Designing a small protein to bind peptide deformylase

The target is peptide deformylase from a Hydrogenedentes bacterium: MSLLKVIYFPDDPLTQKAAPVETFDQTLHELAQDMLETMHEYKGVGLAAPQIGHGIRLFVFQEPEGPEICVVNPKIVTQEGRQNGEEGCLSMPEIYAQVPRATFITVEAQDIDGEKIELEAGDFLARIIQHECDHLDGILFPERLDIFTRQEKLEEWNTVRERMLVEQMES

The starting design is a 63-residue minibinder: MEEEEIYQSPRGFIRLRRPPGSSPYTEEDEEEERRYREELEELRREHRELRRRSRRPRRRFRF

Folding the sequences together gives this model.
Amino acid sequence: MSLLKVIYFPDDPLTQKAAPVETFDQTLHELAQDMLETMHEYKGVGLAAPQIGHGIRLFVFQEPEGPEICVVNPKIVTQEGRQNGEEGCLSMPEIYAQVPRATFITVEAQDIDGEKIELEAGDFLARIIQHECDHLDGILFPERLDIFTRQEKLEEWNTVRERMLVEQMES
Amino acid sequence: MEEEEIYQSPRGFIRLRRPPGSSPYTEEDEEEERRYREELEELRREHRELRRRSRRPRRRFRF
């Protein structure tokens, strides 16, 4: 197991639609395990494959003290209700916003072995899953905000990126 | 019968099941799906109560 490099917006493949997983083999299992380790190291609650440079429809998540779950080829088939809540993203460090999401969702997907699963999630867990599913479609959370807040958050992100680049050069 | 797992916290819930493959739909399947829906509505109600009693978390989360 090894730590993977997290890709920052707007670098590819973050802004691209990810491809379905067709082969459920040992390489896929090892990638999912590496993603879980990377998610934990960065103290995230979710991580999608595009965030570590792989353009495939795979994500992992774990709420603190909850189960580790791997989700392959997800499709949200129902959405109910509306909630607002704070989100950040490992691919846009230091950027946070209140993001509208559905309150309850049903997801059809596959597990890491390719077997069909169905997830029904509410509130925060529904938020995590919707956030990660967006990554598989090349969507980051500022796109879910009104136009003015989105612009503000992207400007904040540009400032953070510039600072991170300067810090890297000074090390 | 499909395997089912439920996890709940003050912040949210998730229910995972492994639905049967494409098999003939029977009256027994209808009753099972009805029971599944009823259990889901109960889970939603229980969770709403749990959240109402809980303090908002201070921790910010990165997704």

All structures and outcomes here are computed predictions, and none has been tested in an experiment.

Round 1 makes the substitutions Y7V, R15V, L16Y and R44I, and this binder should hold the target about as avidly as the starting design. Binder Val7 keeps contact with target Pro67 but loses the tyrosine's hydrogen bond to target Glu63, and Ile44 gives up a salt bridge to target Glu80. The binder's larger Tyr16 reaches target Ile69. Gains and losses may cancel, and the starting design stays.

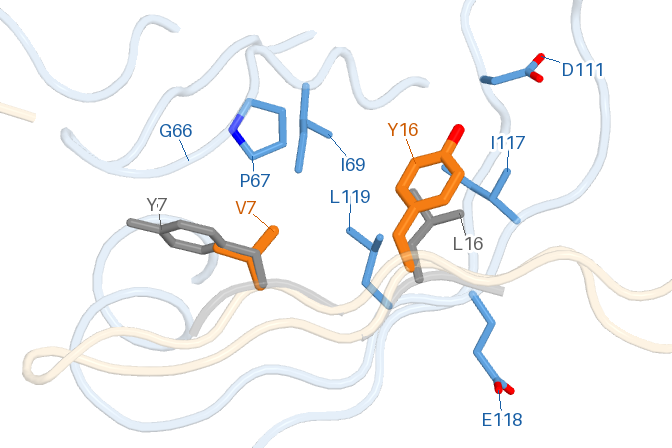
Y7V and L16Y near target Pro67, Ile69 and Ile117, with old side chains in gray, new ones in orange and target residues in blue. The close-ups each come from a single predicted structure, whose polar contacts are dashed; the text follows the consensus of the predictions, so the two can differ.

Round 2 tries R11E, F13A, R18T and R60H, and the predicted consequence is greatly weakened binding. The variant cannot be placed reliably, so only the old contacts offer clues. The binder's arginines paired with target Glu63, Asp111 and Glu86, and its Phe13 rested on target Phe104. Removing the ring and so much positive charge beside an acidic surface probably costs too much at once.

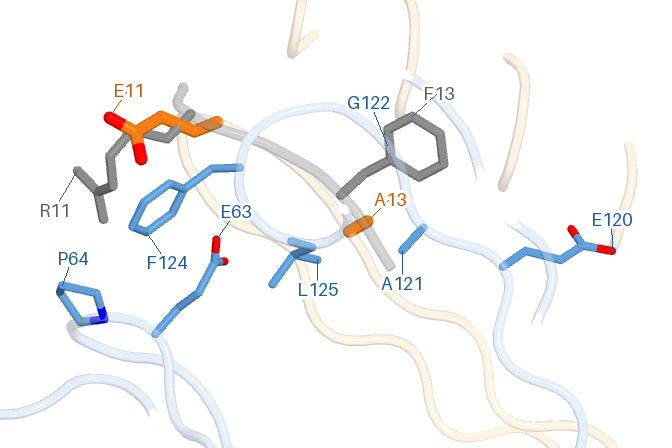
F13A and R11E, shown with target Glu63, Ala121, Gly122 and Phe124.

Should round 3's F13V, I14F and R17Q be made, recognition of the target is expected to deteriorate sharply. Again, no trustworthy pose emerges. All three sit on the binder's second strand, which pairs with the target backbone from Glu118 to Gly122. A ring may crowd the space binder Ile14 occupied beside target Phe61 and Leu125, although losing the binder's Phe13 ring or Arg17 charge could also matter.

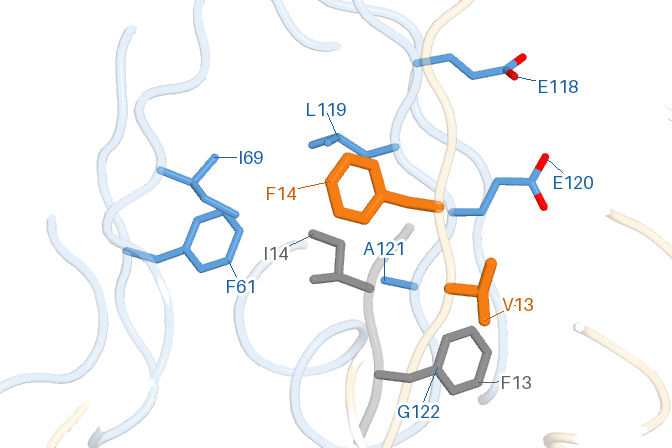
I14F and F13V laid onto the earlier design's pose, near target Phe61, Ile69, Leu119 and Ala121.

In round 4, the model estimates that L40M, R51E, R60H and F63N diminish binding. The binder's terminal Phe63 filled a pocket lined by target Val45, Phe124, Ile128 and His131. Asparagine finds hydrogen bonds there, including one to target Glu132, but gives up much of the nonpolar contact, which may be a poor trade. R51E also removes a salt bridge to target Asp123, so the blame may be shared.

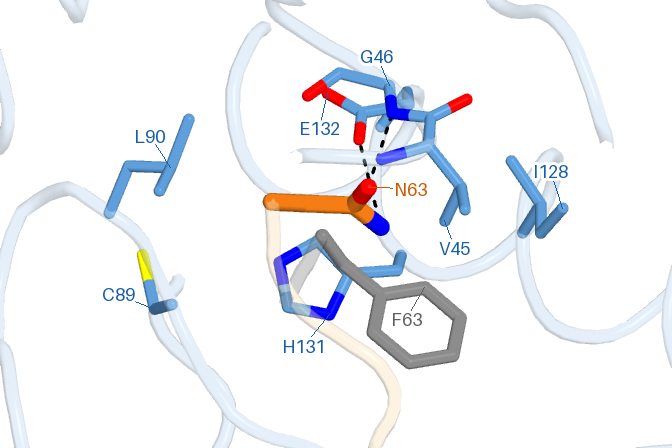
F63N among target Val45, Gly46, His131 and Glu132.

When P19L and H47Q are modeled in round 5, the complex is stabilized. Binder Pro19, just past the second strand, touched only target Ile117. Leucine lies along target Lys116 through Glu118 and forms a backbone hydrogen bond with Lys116. Unlike proline, it has a backbone NH, and it plausibly extends the strand pairing. Binder Gln47 keeps the hydrogen bond to target Asp123. Both substitutions carry forward into the best design so far.

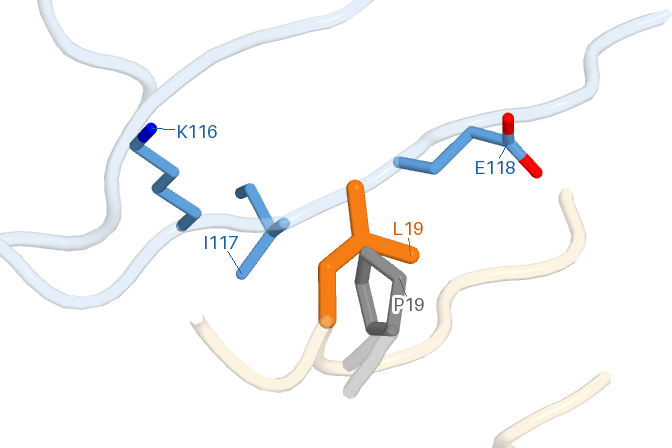
P19L beside target Lys116, Ile117 and Glu118.

Round 6's variant, with R15N, R44I, F61Y and F63V, behaves as a compromised binder in the prediction. Binder Asn15 and Tyr61 keep their predecessors' contacts. Its Val63 retains the backbone hydrogen bonds but no longer reaches target Glu87, Phe124 or Arg127, suggesting an underfilled pocket. The salt bridge to target Glu80 also goes, though round 1 tolerated that loss.

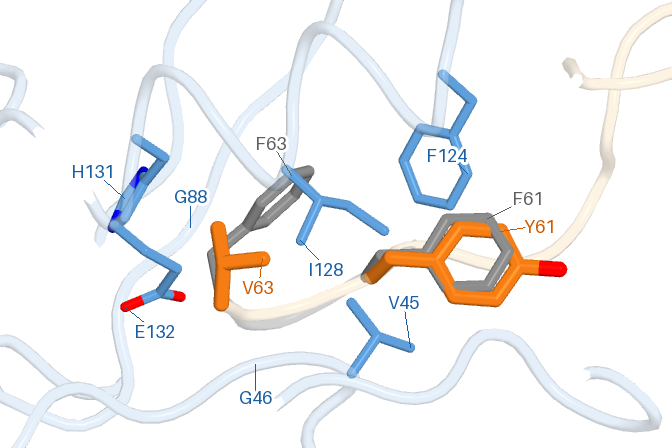
F63V and F61Y near target Val45, Phe124, Ile128 and His131.

In round 7, the binder with L16V, R51I, R58L and R60E should bind about as avidly as the best design so far, which stays in place. Binder Val16 still touches target Ile117 and Leu119. Positions 51 and 60 lose their salt bridges, and binder Glu60 even sits near the like-charged target Glu86. New bridges from binder Arg18 and Arg48 to target Glu115 and Asp123 may compensate.

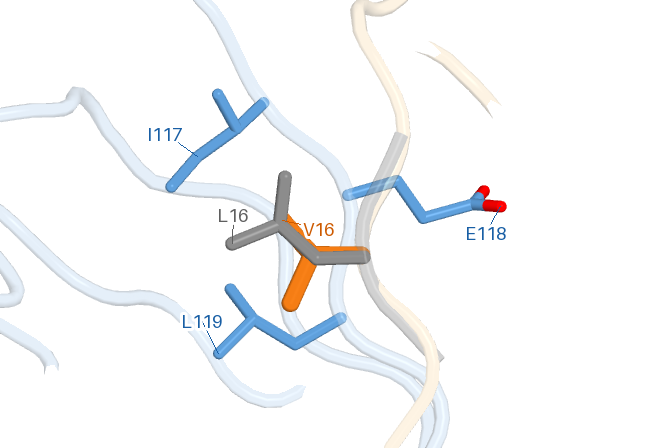
L16V beside target Ile117, Glu118 and Leu119.

Round 8 brings F13Y, L16I and F63L, and the computed consequence is preserved binding. Binder Tyr13 keeps the old ring's contacts, and its Ile16 adds target Ile69. Binder Leu63 loses a backbone hydrogen bond to target Leu90 but touches the same pocket residues as phenylalanine, so the pocket does not seem to require an aromatic ring. None of these is kept.

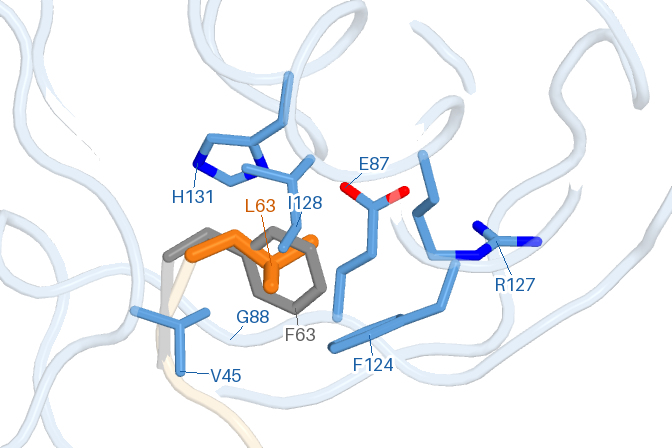
F63L among target Val45, Phe124, Arg127, Ile128 and His131.

Should I14V, R15A and R56L be made, as in round 9, recognition is predicted to improve. Binder Val14 leaves target Phe61, Ile69 and Leu119, keeping Leu125 and picking up Ala121. Binder Ala15 retains the backbone hydrogen bond to target Glu120, and position 56 has no lasting contact before or after. The contacts do not explain the gain. All three substitutions carry forward.

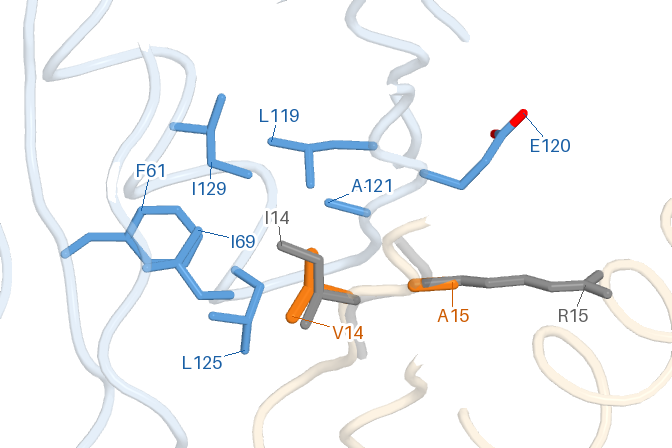
I14V and R15A near target Phe61, Ile69, Glu120, Ala121 and Leu125.

For round 10, the model estimates that R11F and R60A weaken binding. Binder Phe11 keeps only the backbone hydrogen bond to target Phe124, losing arginine's packing and its salt bridge to target Glu63. Binder Ala60 still touches target Tyr96 but cannot pair with target Glu86. Since round 7 tolerated losing that pairing, position 11 is the likelier cause, though it is not tested alone.

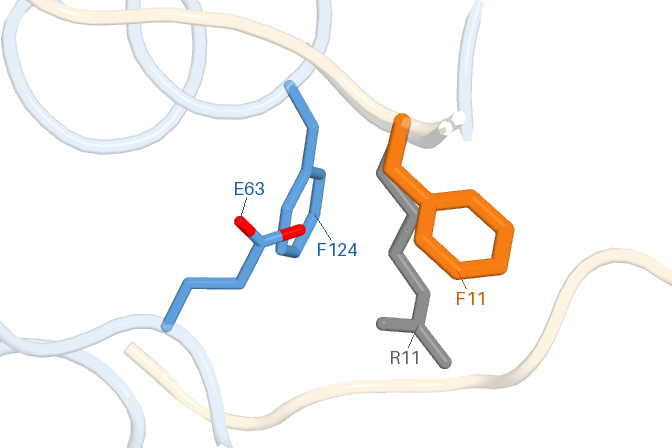
R11F beside target Glu63 and Phe124.

When round 11's R60E and F63N are modeled, the complex is destabilized. Binder Glu60 loses the bridge to target Glu86, and binder Asn63 again exchanges contact with target Phe124 and Ile128 for hydrogen bonds. The binder's Phe61 also slips off target Val45 and Pro64. Burying an amide means stripping away its water, a cost the new bonds may not repay.

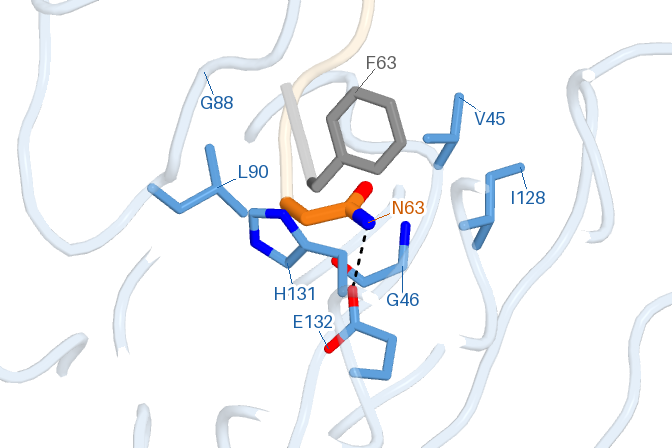
F63N with target Gly46, Gly88, Leu90 and Glu132.

In round 12, the variant with E5F, A15L and S23P is predicted to behave much like the best design so far. Binder Phe5 gains contact with target Pro67, its Leu15 keeps the backbone bond to target Glu120, and position 23 stays out of the interface. The added contact brings no evident benefit, and the substitutions are dropped.

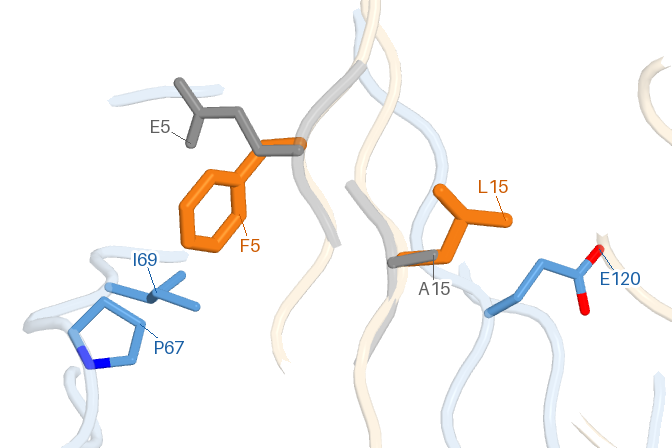
A15L and E5F near target Pro67, Ile69 and Glu120.

Round 13's binder, with I6A, G21S, Y36F and L40V, should bind more avidly than the best design so far. On the binder's helix, Tyr36 only grazed target Glu118 and Glu120, whereas phenylalanine settles against both. Binder Val40 stays against target Glu120, and positions 6 and 21 make no lasting contact. A closer fit against the glutamates' carbon chains may help, but no substitution is isolated. All four carry forward.

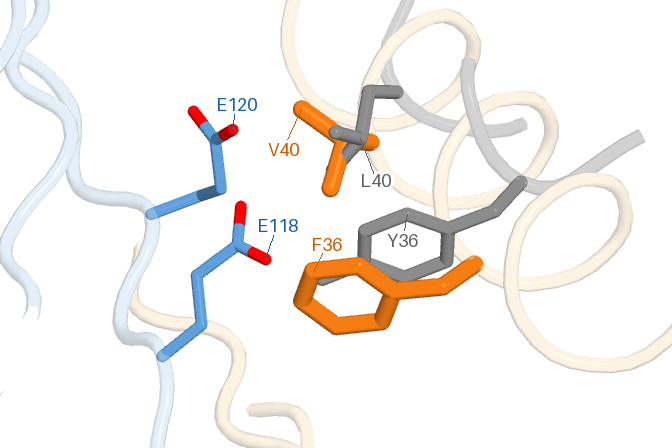
Y36F and L40V beside target Glu118 and Glu120.

Round 14 tries E30L, E39I, R58P and R62P, with roughly unchanged binding as the expected consequence. The first three positions have little or no contact with the target. Binder Pro62 loses arginine's hydrogen bond to the backbone of target Tyr42, but keeps the backbone bond to target Val45 and gains target Lys43 and Gly44. The main chain may matter most here. The variant is set aside.

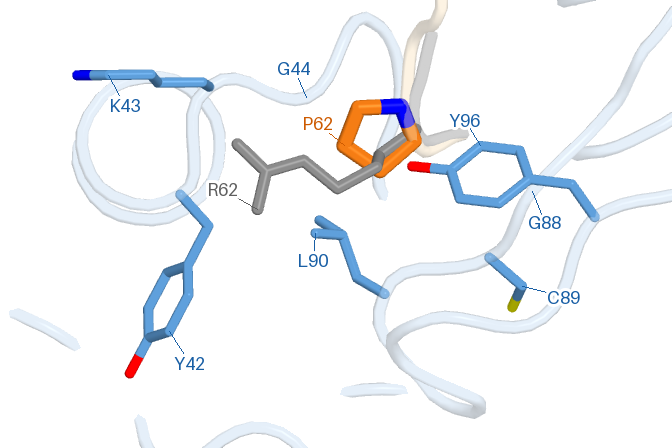
R62P near target Tyr42, Lys43, Gly44 and Leu90.

Should round 15's L16E, R58E, R62L and F63M be made, recognition is predicted to continue essentially unaltered. Binder Met63 reaches nearly everything phenylalanine did, consistent with a pocket that accepts large nonpolar side chains. Binder Leu62 lies against target Cys89, Leu90 and Tyr96, and even glutamate at binder position 16 maintains contact with target Ile117 and Leu119. Nothing is carried forward.

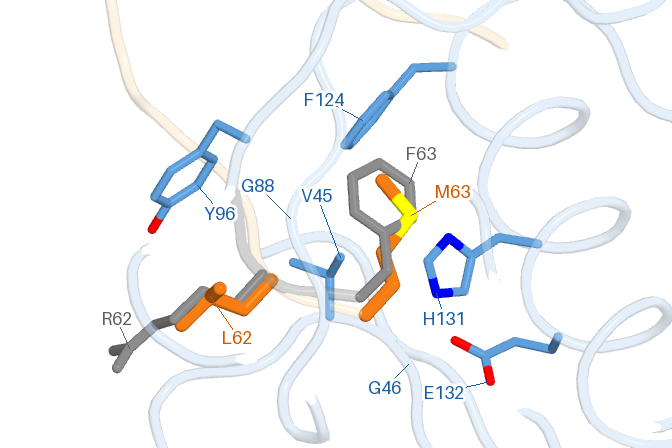
F63M and R62L among target Val45, Tyr96, Phe124 and His131.

In round 16, the model estimates that E4I, A15L, R17Y and V40L reduce binding. Binder Tyr17 keeps the backbone bond to target Glu118 but loses the salt bridge, and binder Phe36 loses its contact with the same glutamate. A15L was tolerated in round 12, so the missing charge or the return of leucine to position 40 seems the likelier cause.

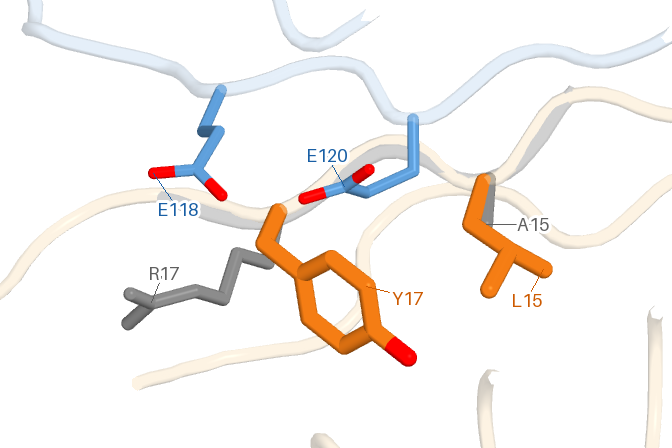
R17Y and A15L beside target Glu118 and Glu120.

The best design overall comes from round 13 and carries I6A, I14V, R15A, P19L, G21S, Y36F, L40V, H47Q and R56L. It is predicted to bind far better than the start, with a confidently modeled interface.

Its sequence is: MEEEEAYQSPRGFVALRRLPSSSPYTEEDEEEERRFREEVEELRREQRELRRRSRLPRRRFRF

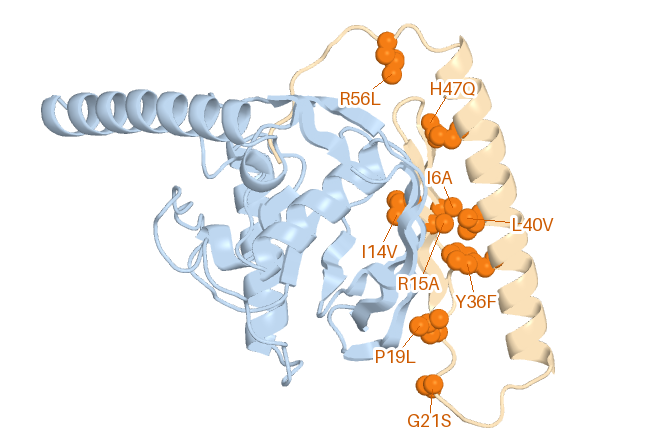
The final complex, with the target in pale blue, the binder in pale orange and side chains that differ from the start as orange spheres.

The predictions favor a binder that pairs a strand with the target backbone from Lys116 to Gly122 and tucks its tail into the pocket by target Ile128 and His131. Along that binder strand, they favor an aromatic ring at 13, compact valine and alanine at 14 and 15, and leucine over proline just beyond it at 19, while 16 accepts varied side chains. In the tail, the best design keeps a ring at 61 and backbone hydrogen bonds from 61 to 63, and position 63 suits phenylalanine, leucine or methionine. Binder Arg11 and Arg17 complement target Glu63 and Glu118, and the binder's Phe36 and Val40 hold its helix against the target strand.

The predictions disfavor asparagine or valine at binder position 63, replacing the arginines at 11 and 17, a small side chain at 13 and a bulky ring at 14. Each of these preferences is inferred from substitutions made in groups.